Design review of a minibinder against PTS sugar transporter subunit IIA

The starting design was a helical minibinder of 70 residues that had no reliable modelled position on its target, the PTS sugar transporter subunit IIA of an uncultured Mitsuokella species.

Starting design: MSLTREEIRERIREIAEEAVRRLKERGYSPDETAEGAKLKVEVRSIDLIAENGPEAVPAVREALDELLSR

Target: MNGLLKGLNNYFYRKSHQMKINSRQSPSDSLLKYVTYCSNAIPVNQHQEKPAWQQAIQYACQPLLQGHFIVQSYIDRIIALLSRYGDYMILGKGVLLAQAKTKDGVLASSVALTLFRDPITMQSGKEIRCIICLAPQNQHDHLDFLALLLQKLNDAEWCKTLFNRSSQNELESFIWQSMDNS

Here is the predicted structure of the unmutated complex.
């Protein structure tokens, strides 16, 4: 890996700390760039009058936007797809996989995981508490990560423990331990 | 028991065909149907990986490449 790539990776790492991401891991090529605990209720009505679920999507993807892994058009496209196709992105167990196409605005492969204290009600009435913003630079870079994630999501005790996290530090500790190989 | 490479390919094709059929029944345009089916296939292929283990990733990737390159 040349020095330019190392320098860019260090830059993104510092930017994520400015966005209140408290990672203790060294800078790396890991797809999971940010883990965020949101303790605040998502506003139902703002000047733009957007639904709370749209604001939750924006919030969950914001670390990748501010970290320069995606552009705003990527988030806008995710919201449009959810509005049009509904529940197709919901994995079950209160988890939503937020994804659009690389051409819609991915700058580099990345993932952000956001856990909400308060459930987000989708248009269908289904509630979610976790949004995973997935930004693959090509269609299949993310499959290994998703395989690991789904194995965890199919474990009921793992999911129960995830949703019982109540702070940024608890969430980070849980996620980093779970995603490291044992 | 895990599926073979050929079984995974066929399963993904079946998922795609069902997604296309249901989206057409709901009145989506051809472009919307292709887009929605691709999204559905990508999400459902994740279930196949979870059911068959990480060793299934190459077979799932290959099947998606064949299906979505159209």
């Amino acid at each position: 890996m040349n020095g330019l790539l190392k320098g860019l990776n260090n830059y993104f790492y510092r930017k994520s700390h400015q966005m209140k991401i408290n990672s203790r891991q060294s800078p790396s090529d890991s797809l999971l760039k940010y883990v965020t605990y949101c303790s605040n209720a998502i506003p139902v009505n703002q000047h733009q009058e957007k639904p709370a679920w749209q604001q939750a999507i924006q919030y969950a993807c914001q670390p990748l936007l501010q970290g320069h892994f995606i552009v705003q058009s990527y988030i806008d496209r995710i919201i449009a797809l959810l509005s049009r196709y509904g529940d197709y992105m919901i994995l079950g167990k209160g988890v939503l996989l937020a994804q659009a196409k690389t051409k819609d605005g991915v700058l580099a492969s990345s993932v952000a995981l956001t856990l909400f204290r308060d459930p987000i009600t989708m248009q269908s009435g289904k509630e979610i508490r976790c949004i995973i913003c997935l930004a693959p630079q090509n269609q299949h870079d993310h499959l290994d990560f998703l395989a690991l994630l789904l194995q965890k999501l199919n474990d009921a005790e793992w999911c129960k423990t995830l949703f019982n996290r109540s702070s940024q530090n608890e969430l980070e500790s849980f996620i980093w331990q779970s995603m490291d190989n044992s | 028991m895990s599926l073979t490479r050929e079984e995974i390919r066929e399963r993904i094709r079946e998922i795609a065909e069902e997604a296309v059929r249901r989206l057409k029944e709901r009145g989506y345009s051809p472009d919307e149907t292709a887009e929605g089916a691709k999204l559905k296939v990508e999400v459902r292929s994740i279930d196949l990986i979870a059911e068959n283990g990480p060793e299934a990733v190459p077979a799932v990737r290959e099947a998606l490449d064949e299906l979505l390159s159209r």

All structures and effects on binding were computed rather than measured, with each verdict resting on how a predicted interface was rated. Each candidate was made from the best design so far, called the parent, and compared with it.

The first candidate combined D47R and I49V in the binder's second helix, where neither Asp47 nor Ile49 could be assigned a partner. It ranked far higher and became the parent. Arg47 formed a hydrogen bond to the backbone of target Leu91, and Val49 rested against target Ala147. A polar link and a compact hydrophobic contact may have helped seat the helix, but neither mutation was tried alone.

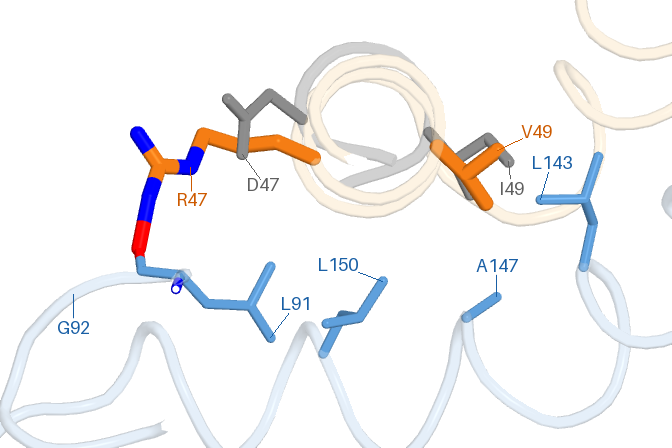
D47R and I49V near target Leu91, Leu143 and Ala147, with old side chains in gray, new ones in orange and target residues in blue. The close-ups each come from a single predicted structure, whose polar contacts are dashed; a bond that most other predictions lack is treated as absent in the text.

E35D shortened Glu35 in the second helix, which formed salt bridges with target Arg77 and Arg84, lay against Leu81 and Tyr85, and hydrogen-bonded to that tyrosine. The candidate ranked far lower. It could no longer be placed reliably. Aspartate keeps the charge, so the reach of glutamate probably mattered.

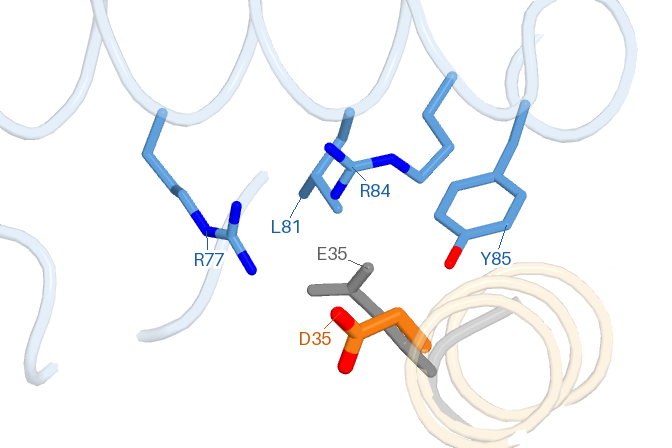
E35D laid onto the parent's pose, beside target Arg77, Leu81, Arg84 and Tyr85.

In the third helix, L64R replaced a leucine that leaned on target His140. This design was superior by the score and was carried forward. Arg64 touched both His140 and Leu143 of the target, although binder Arg47 lost its hydrogen bond and binder Arg61 its packing against His140. Arginine may suit this spot because its long stem can lie on the target while its charged tip stays in water.

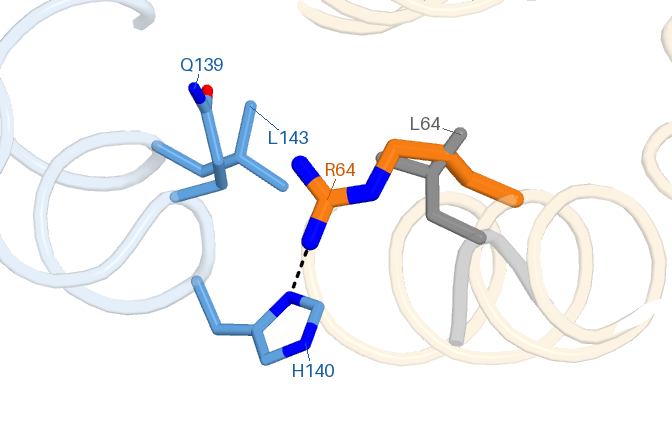
L64R with target Gln139, His140 and Leu143.

I46L changed the branching of Ile46, a second-helix residue in contact with target Leu146 and Leu150. The result was expected to be a far weaker binder. Leu46 kept those partners and added target Leu97 and Leu143, while binder Arg61 regained target His140 and binder Arg64 hydrogen-bonded to the backbone of target Gln139. These added contacts did not explain the decline.

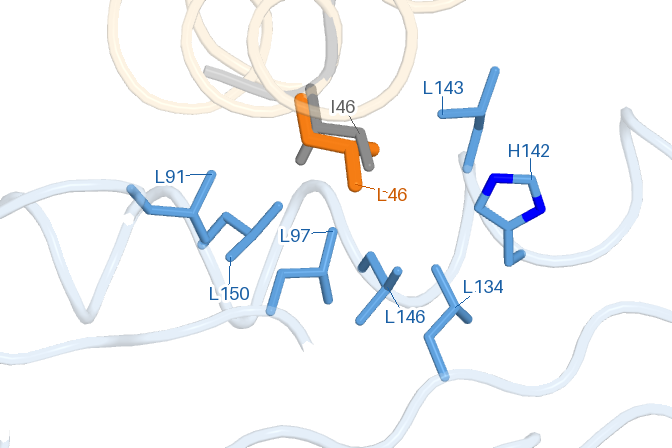
I46L among target Leu97, Leu143, Leu146 and Leu150.

V49W put tryptophan where binder Val49 met target Ala147. It ranked far below the parent. The model found no dependable arrangement for the complex, suggesting that the large ring did not fit where the two helices came close.

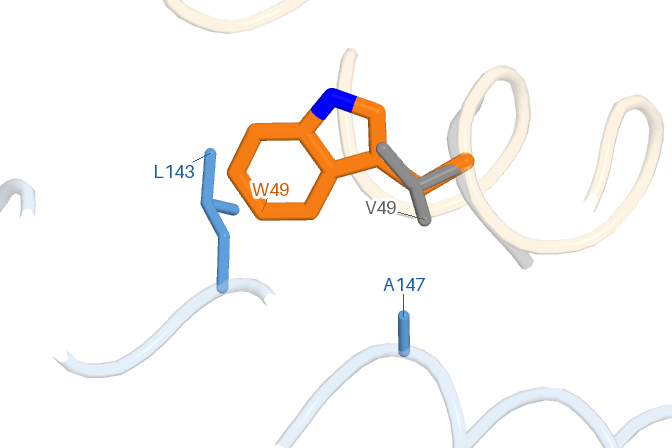
V49W laid onto the parent's pose, near target Leu143 and Ala147.

Gly36 in the second helix only grazed target Tyr85 and Tyr88, and G36E gave it an acidic side chain. The candidate was inferior by the score. Glu36 formed salt bridges with target Arg77 and Lys101, but other contacts rearranged: binder Leu39 reached target Gln99 and Ala100, while binder Leu23 and Tyr28 lost their packing against target Tyr88 and Arg84, respectively. The new charge pairs apparently came at the cost of shifting the binder.

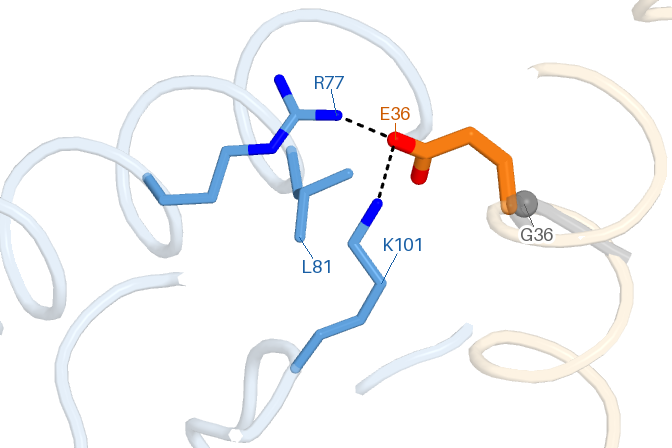
G36E with target Arg77, Leu81 and Lys101, the parent laid onto the new pose.

R64V exchanged the binder arginine lying against target His140 and Leu143 for a small branched residue. A weaker binder was predicted. Val64 made no consistent contact with the target, probably because it was too short to span the gap that leucine and arginine had crossed.

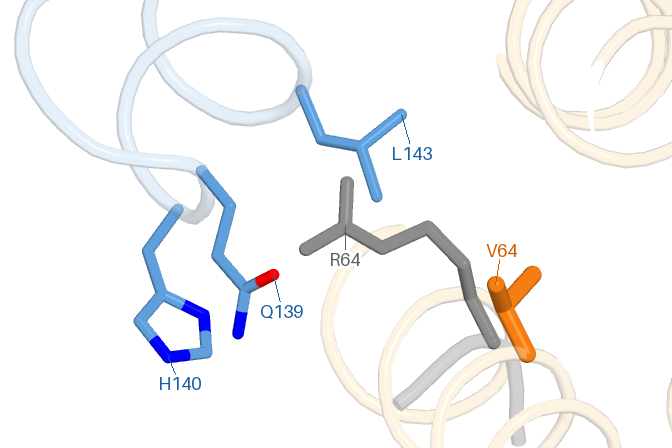
R64V near target Gln139, His140 and Leu143.

E51L removed the charge from a second-helix residue that just brushed target Asn154. This candidate ranked lower. Leu51 was equally marginal to the interface, and binder Arg47 recovered its hydrogen bond to target Leu91. The mutation may have left a hydrophobic group exposed with little to bury it against.

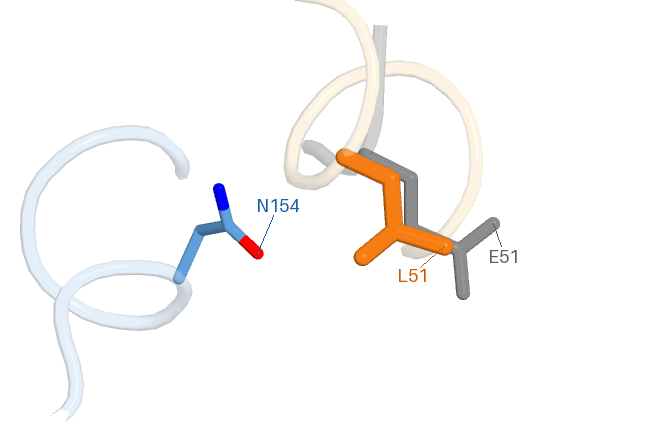
E51L beside target Asn154.

K40E reversed the charge of Lys40, which lay in the second helix against target Tyr88. By the score, it was inferior to the parent. Glu40 still met the ring and binder Leu39 gained target Leu81, but binder Leu23 lost target Tyr85 and Tyr88, and binder Glu32 lost its packing against target Arg84. The cost seemed to lie in these neighboring contacts.

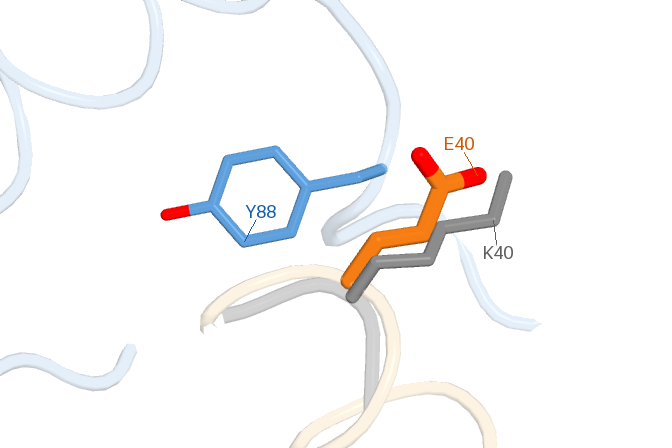
K40E beside target Tyr88.

K40D replaced the same lysine on target Tyr88 with a shorter acid. The design ranked far lower. Asp40 scarcely reached the ring, binder Leu23 lost it, and binder Glu35 came away from target Leu81, despite gains at binder Leu39 and Arg47. Aspartate likely offered too little nonpolar surface to cover the tyrosine.

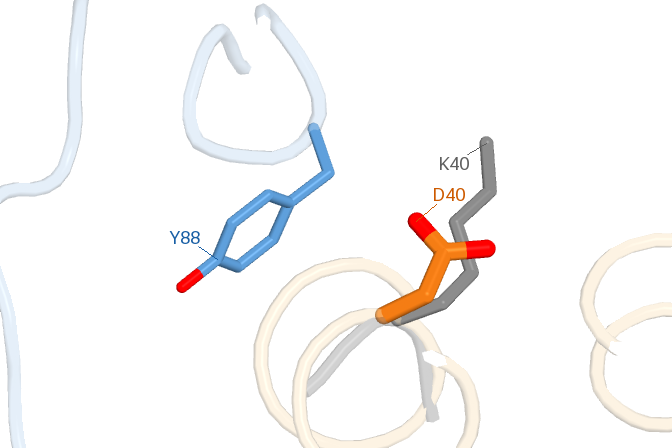
K40D beside target Tyr88.

With K40F, an aromatic ring took the place of the lysine against target Tyr88. The ranking was essentially unchanged. Phe40 preserved the contact, which suggested that the position needed no positive charge and that either a ring or the hydrocarbon stem of lysine could serve. The parent kept Lys40.

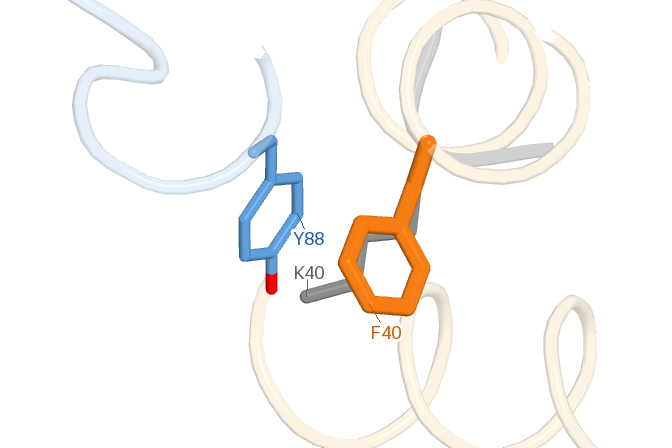
K40F beside target Tyr88.

In the first helix, A19L enlarged an alanine that lightly touched target Tyr88. This was expected to be a much weaker binder. No trustworthy pose emerged, perhaps because leucine crowded the tyrosine or disturbed the packing of the binder's own helices.

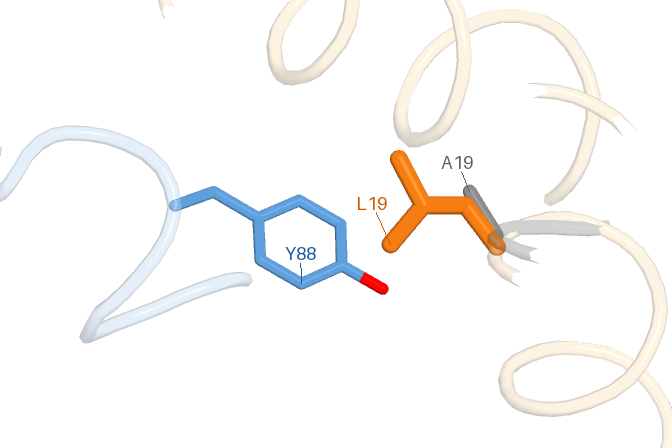
A19L laid onto the parent's pose, near target Tyr88.

L39K and R61E were made together. Binder Leu39 sat against target Tyr85, Tyr88 and Met89, while binder Arg61 skimmed target His140, Leu143 and Asp144. The pair was far inferior by the score. The binder's placement became uncertain. Burying lysine in a hydrophobic patch and bringing glutamate near Asp144 were both plausible causes, and they could not be separated.

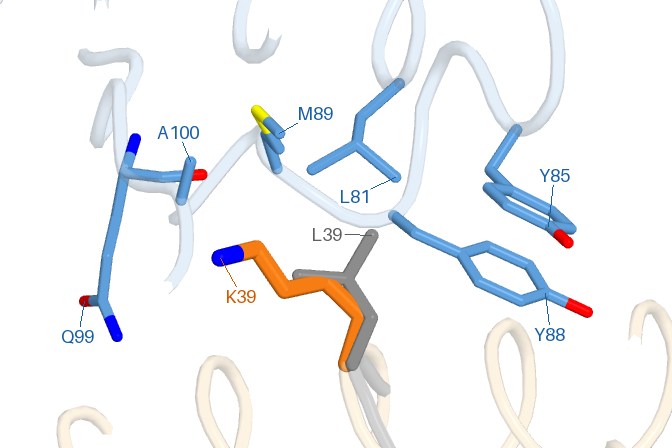
L39K laid onto the parent's pose, among target Tyr85, Tyr88 and Met89.

L39Q, made alone, put a neutral polar residue at that second-helix contact with target Tyr85, Tyr88 and Met89. It ranked far lower. Gln39 made only glancing contact with target Leu81, Met89 and Gln99, and binder Leu23, Glu32 and Glu35 lost packing, although binder Glu42 gained a salt bridge to target Lys101. The patch appeared to need a hydrophobic partner.

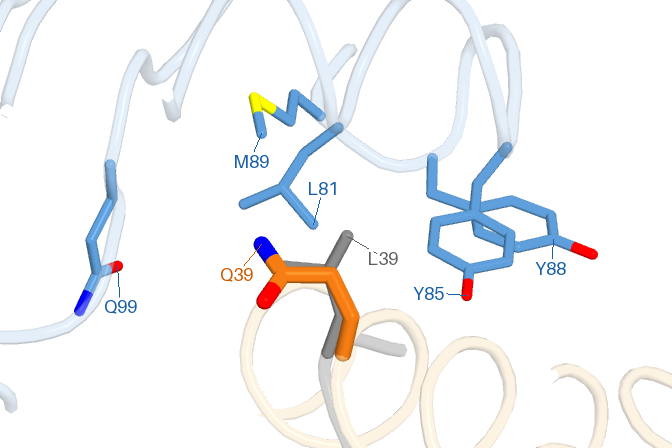
L39Q with target Leu81, Tyr85, Tyr88, Met89 and Gln99.

I46M introduced a flexible, unbranched chain where binder Ile46 met target Leu146 and Leu150. The candidate came out about level with the parent and was not kept. Met46 extended to target Leu97, Leu134, His142 and Leu143 as well. The wider contact may have been offset by the cost of holding a flexible side chain still.

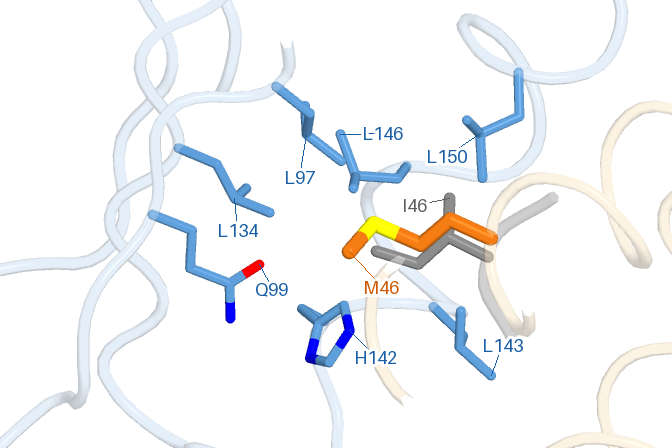
I46M among target Leu97, Leu134, His142, Leu143, Leu146 and Leu150.

Another candidate paired A19L with P54D, altering the alanine at the fringe of target Tyr88 and a third-helix proline that touched target Gln151. Predicted binding was far weaker. The complex had no well-defined pose. Since A19L had done the same alone, the effect of P54D remained unknown.

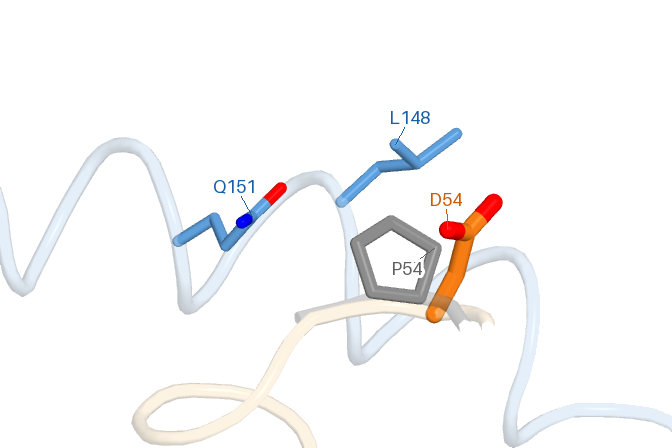
P54D laid onto the parent's pose, near target Leu148 and Gln151.

I46V trimmed a carbon from the binder isoleucine facing target Leu146 and Leu150. It ranked higher and became the parent. Val46 retained Leu146 and traded Leu150 for target Leu91, Leu143 and Ala147. The smaller residue may have let the helix settle more snugly, though size alone would not explain why methionine was tolerated and leucine was not.

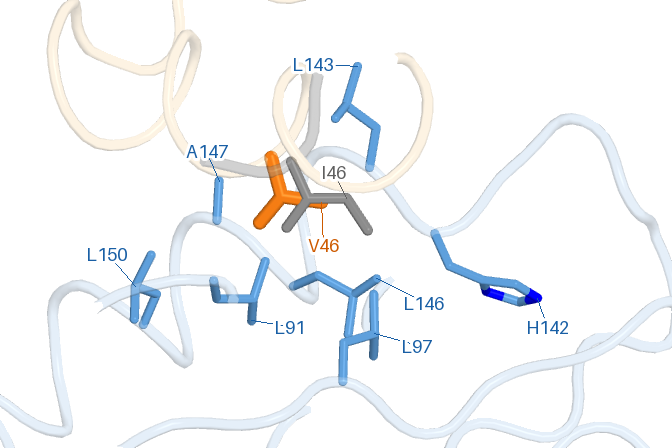
I46V among target Leu91, Leu143, Leu146, Ala147 and Leu150.

R13L replaced a first-helix arginine that had no lasting contact with the target. The score hardly moved, and the mutation was not adopted. Leu13 also stayed off the interface, the likely reason it mattered so little, although binder Arg61 gained a contact with target Asp141.

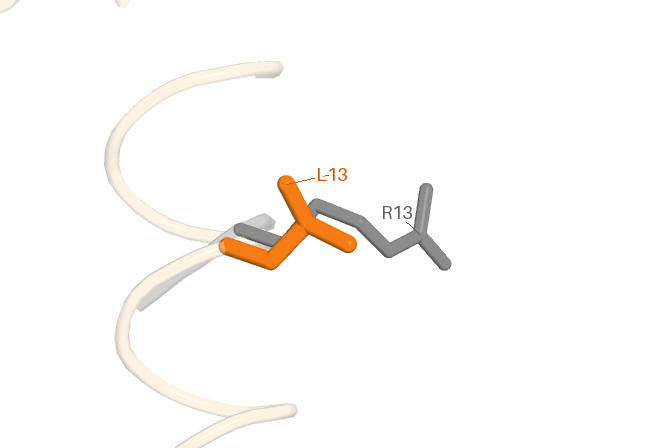
R13L, with no target residue close enough to be drawn.

The best design overall carried D47R, I49V, L64R and I46V. It ranked far higher than the starting design, and its interface was predicted with confidence.

Final design: MSLTREEIRERIREIAEEAVRRLKERGYSPDETAEGAKLKVEVRSVRLVAENGPEAVPAVREARDELLSR

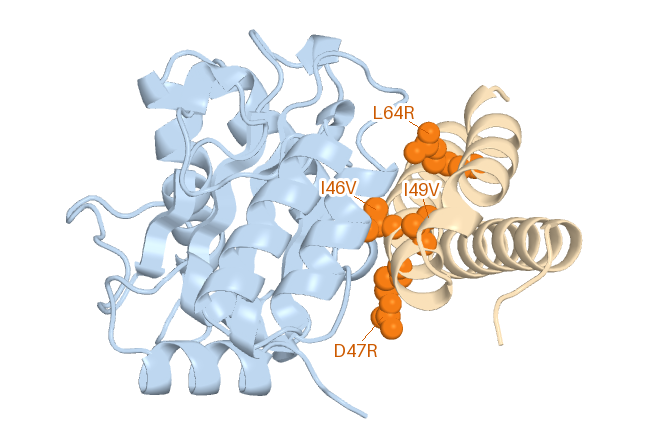
The final complex, with the target in pale blue, the binder in pale orange and the side chains that differ from the start as orange spheres.

The predictions favored a binder whose second helix spanned two regions of this target. At the first, binder Glu32 and Glu35 paired with target Arg84, Glu35 also reached target Arg77, and binder Tyr28 hydrogen-bonded to the Arg84 backbone. Beside them, binder Leu23, Leu39 and Val43 covered the surface formed by target Tyr85, Tyr88, Met89 and Leu91. The preferred binder residues here were a full-length glutamate at 35, a hydrophobic leucine at 39, lysine or phenylalanine at 40, and small residues at 19 and 36.

At the second region, around target Leu143, Leu146 and Ala147, the predictions favored compact hydrophobic groups, with valine at binder positions 46 and 49 supported by Ala50 and Val60. Binder Arg61 formed salt bridges with target Asp141 and Asp144. Arginine was the best residue tried at binder position 64, although neither it nor Arg47 was among the final design's steady contacts. The changes to avoid, by these predictions, were bulk at 19 or 49, leucine at 46 or 51, acids at 36 or 40, a polar residue at 39, and short side chains at 35 or 64. Extra contacts alone were a poor guide to which candidate would rank higher.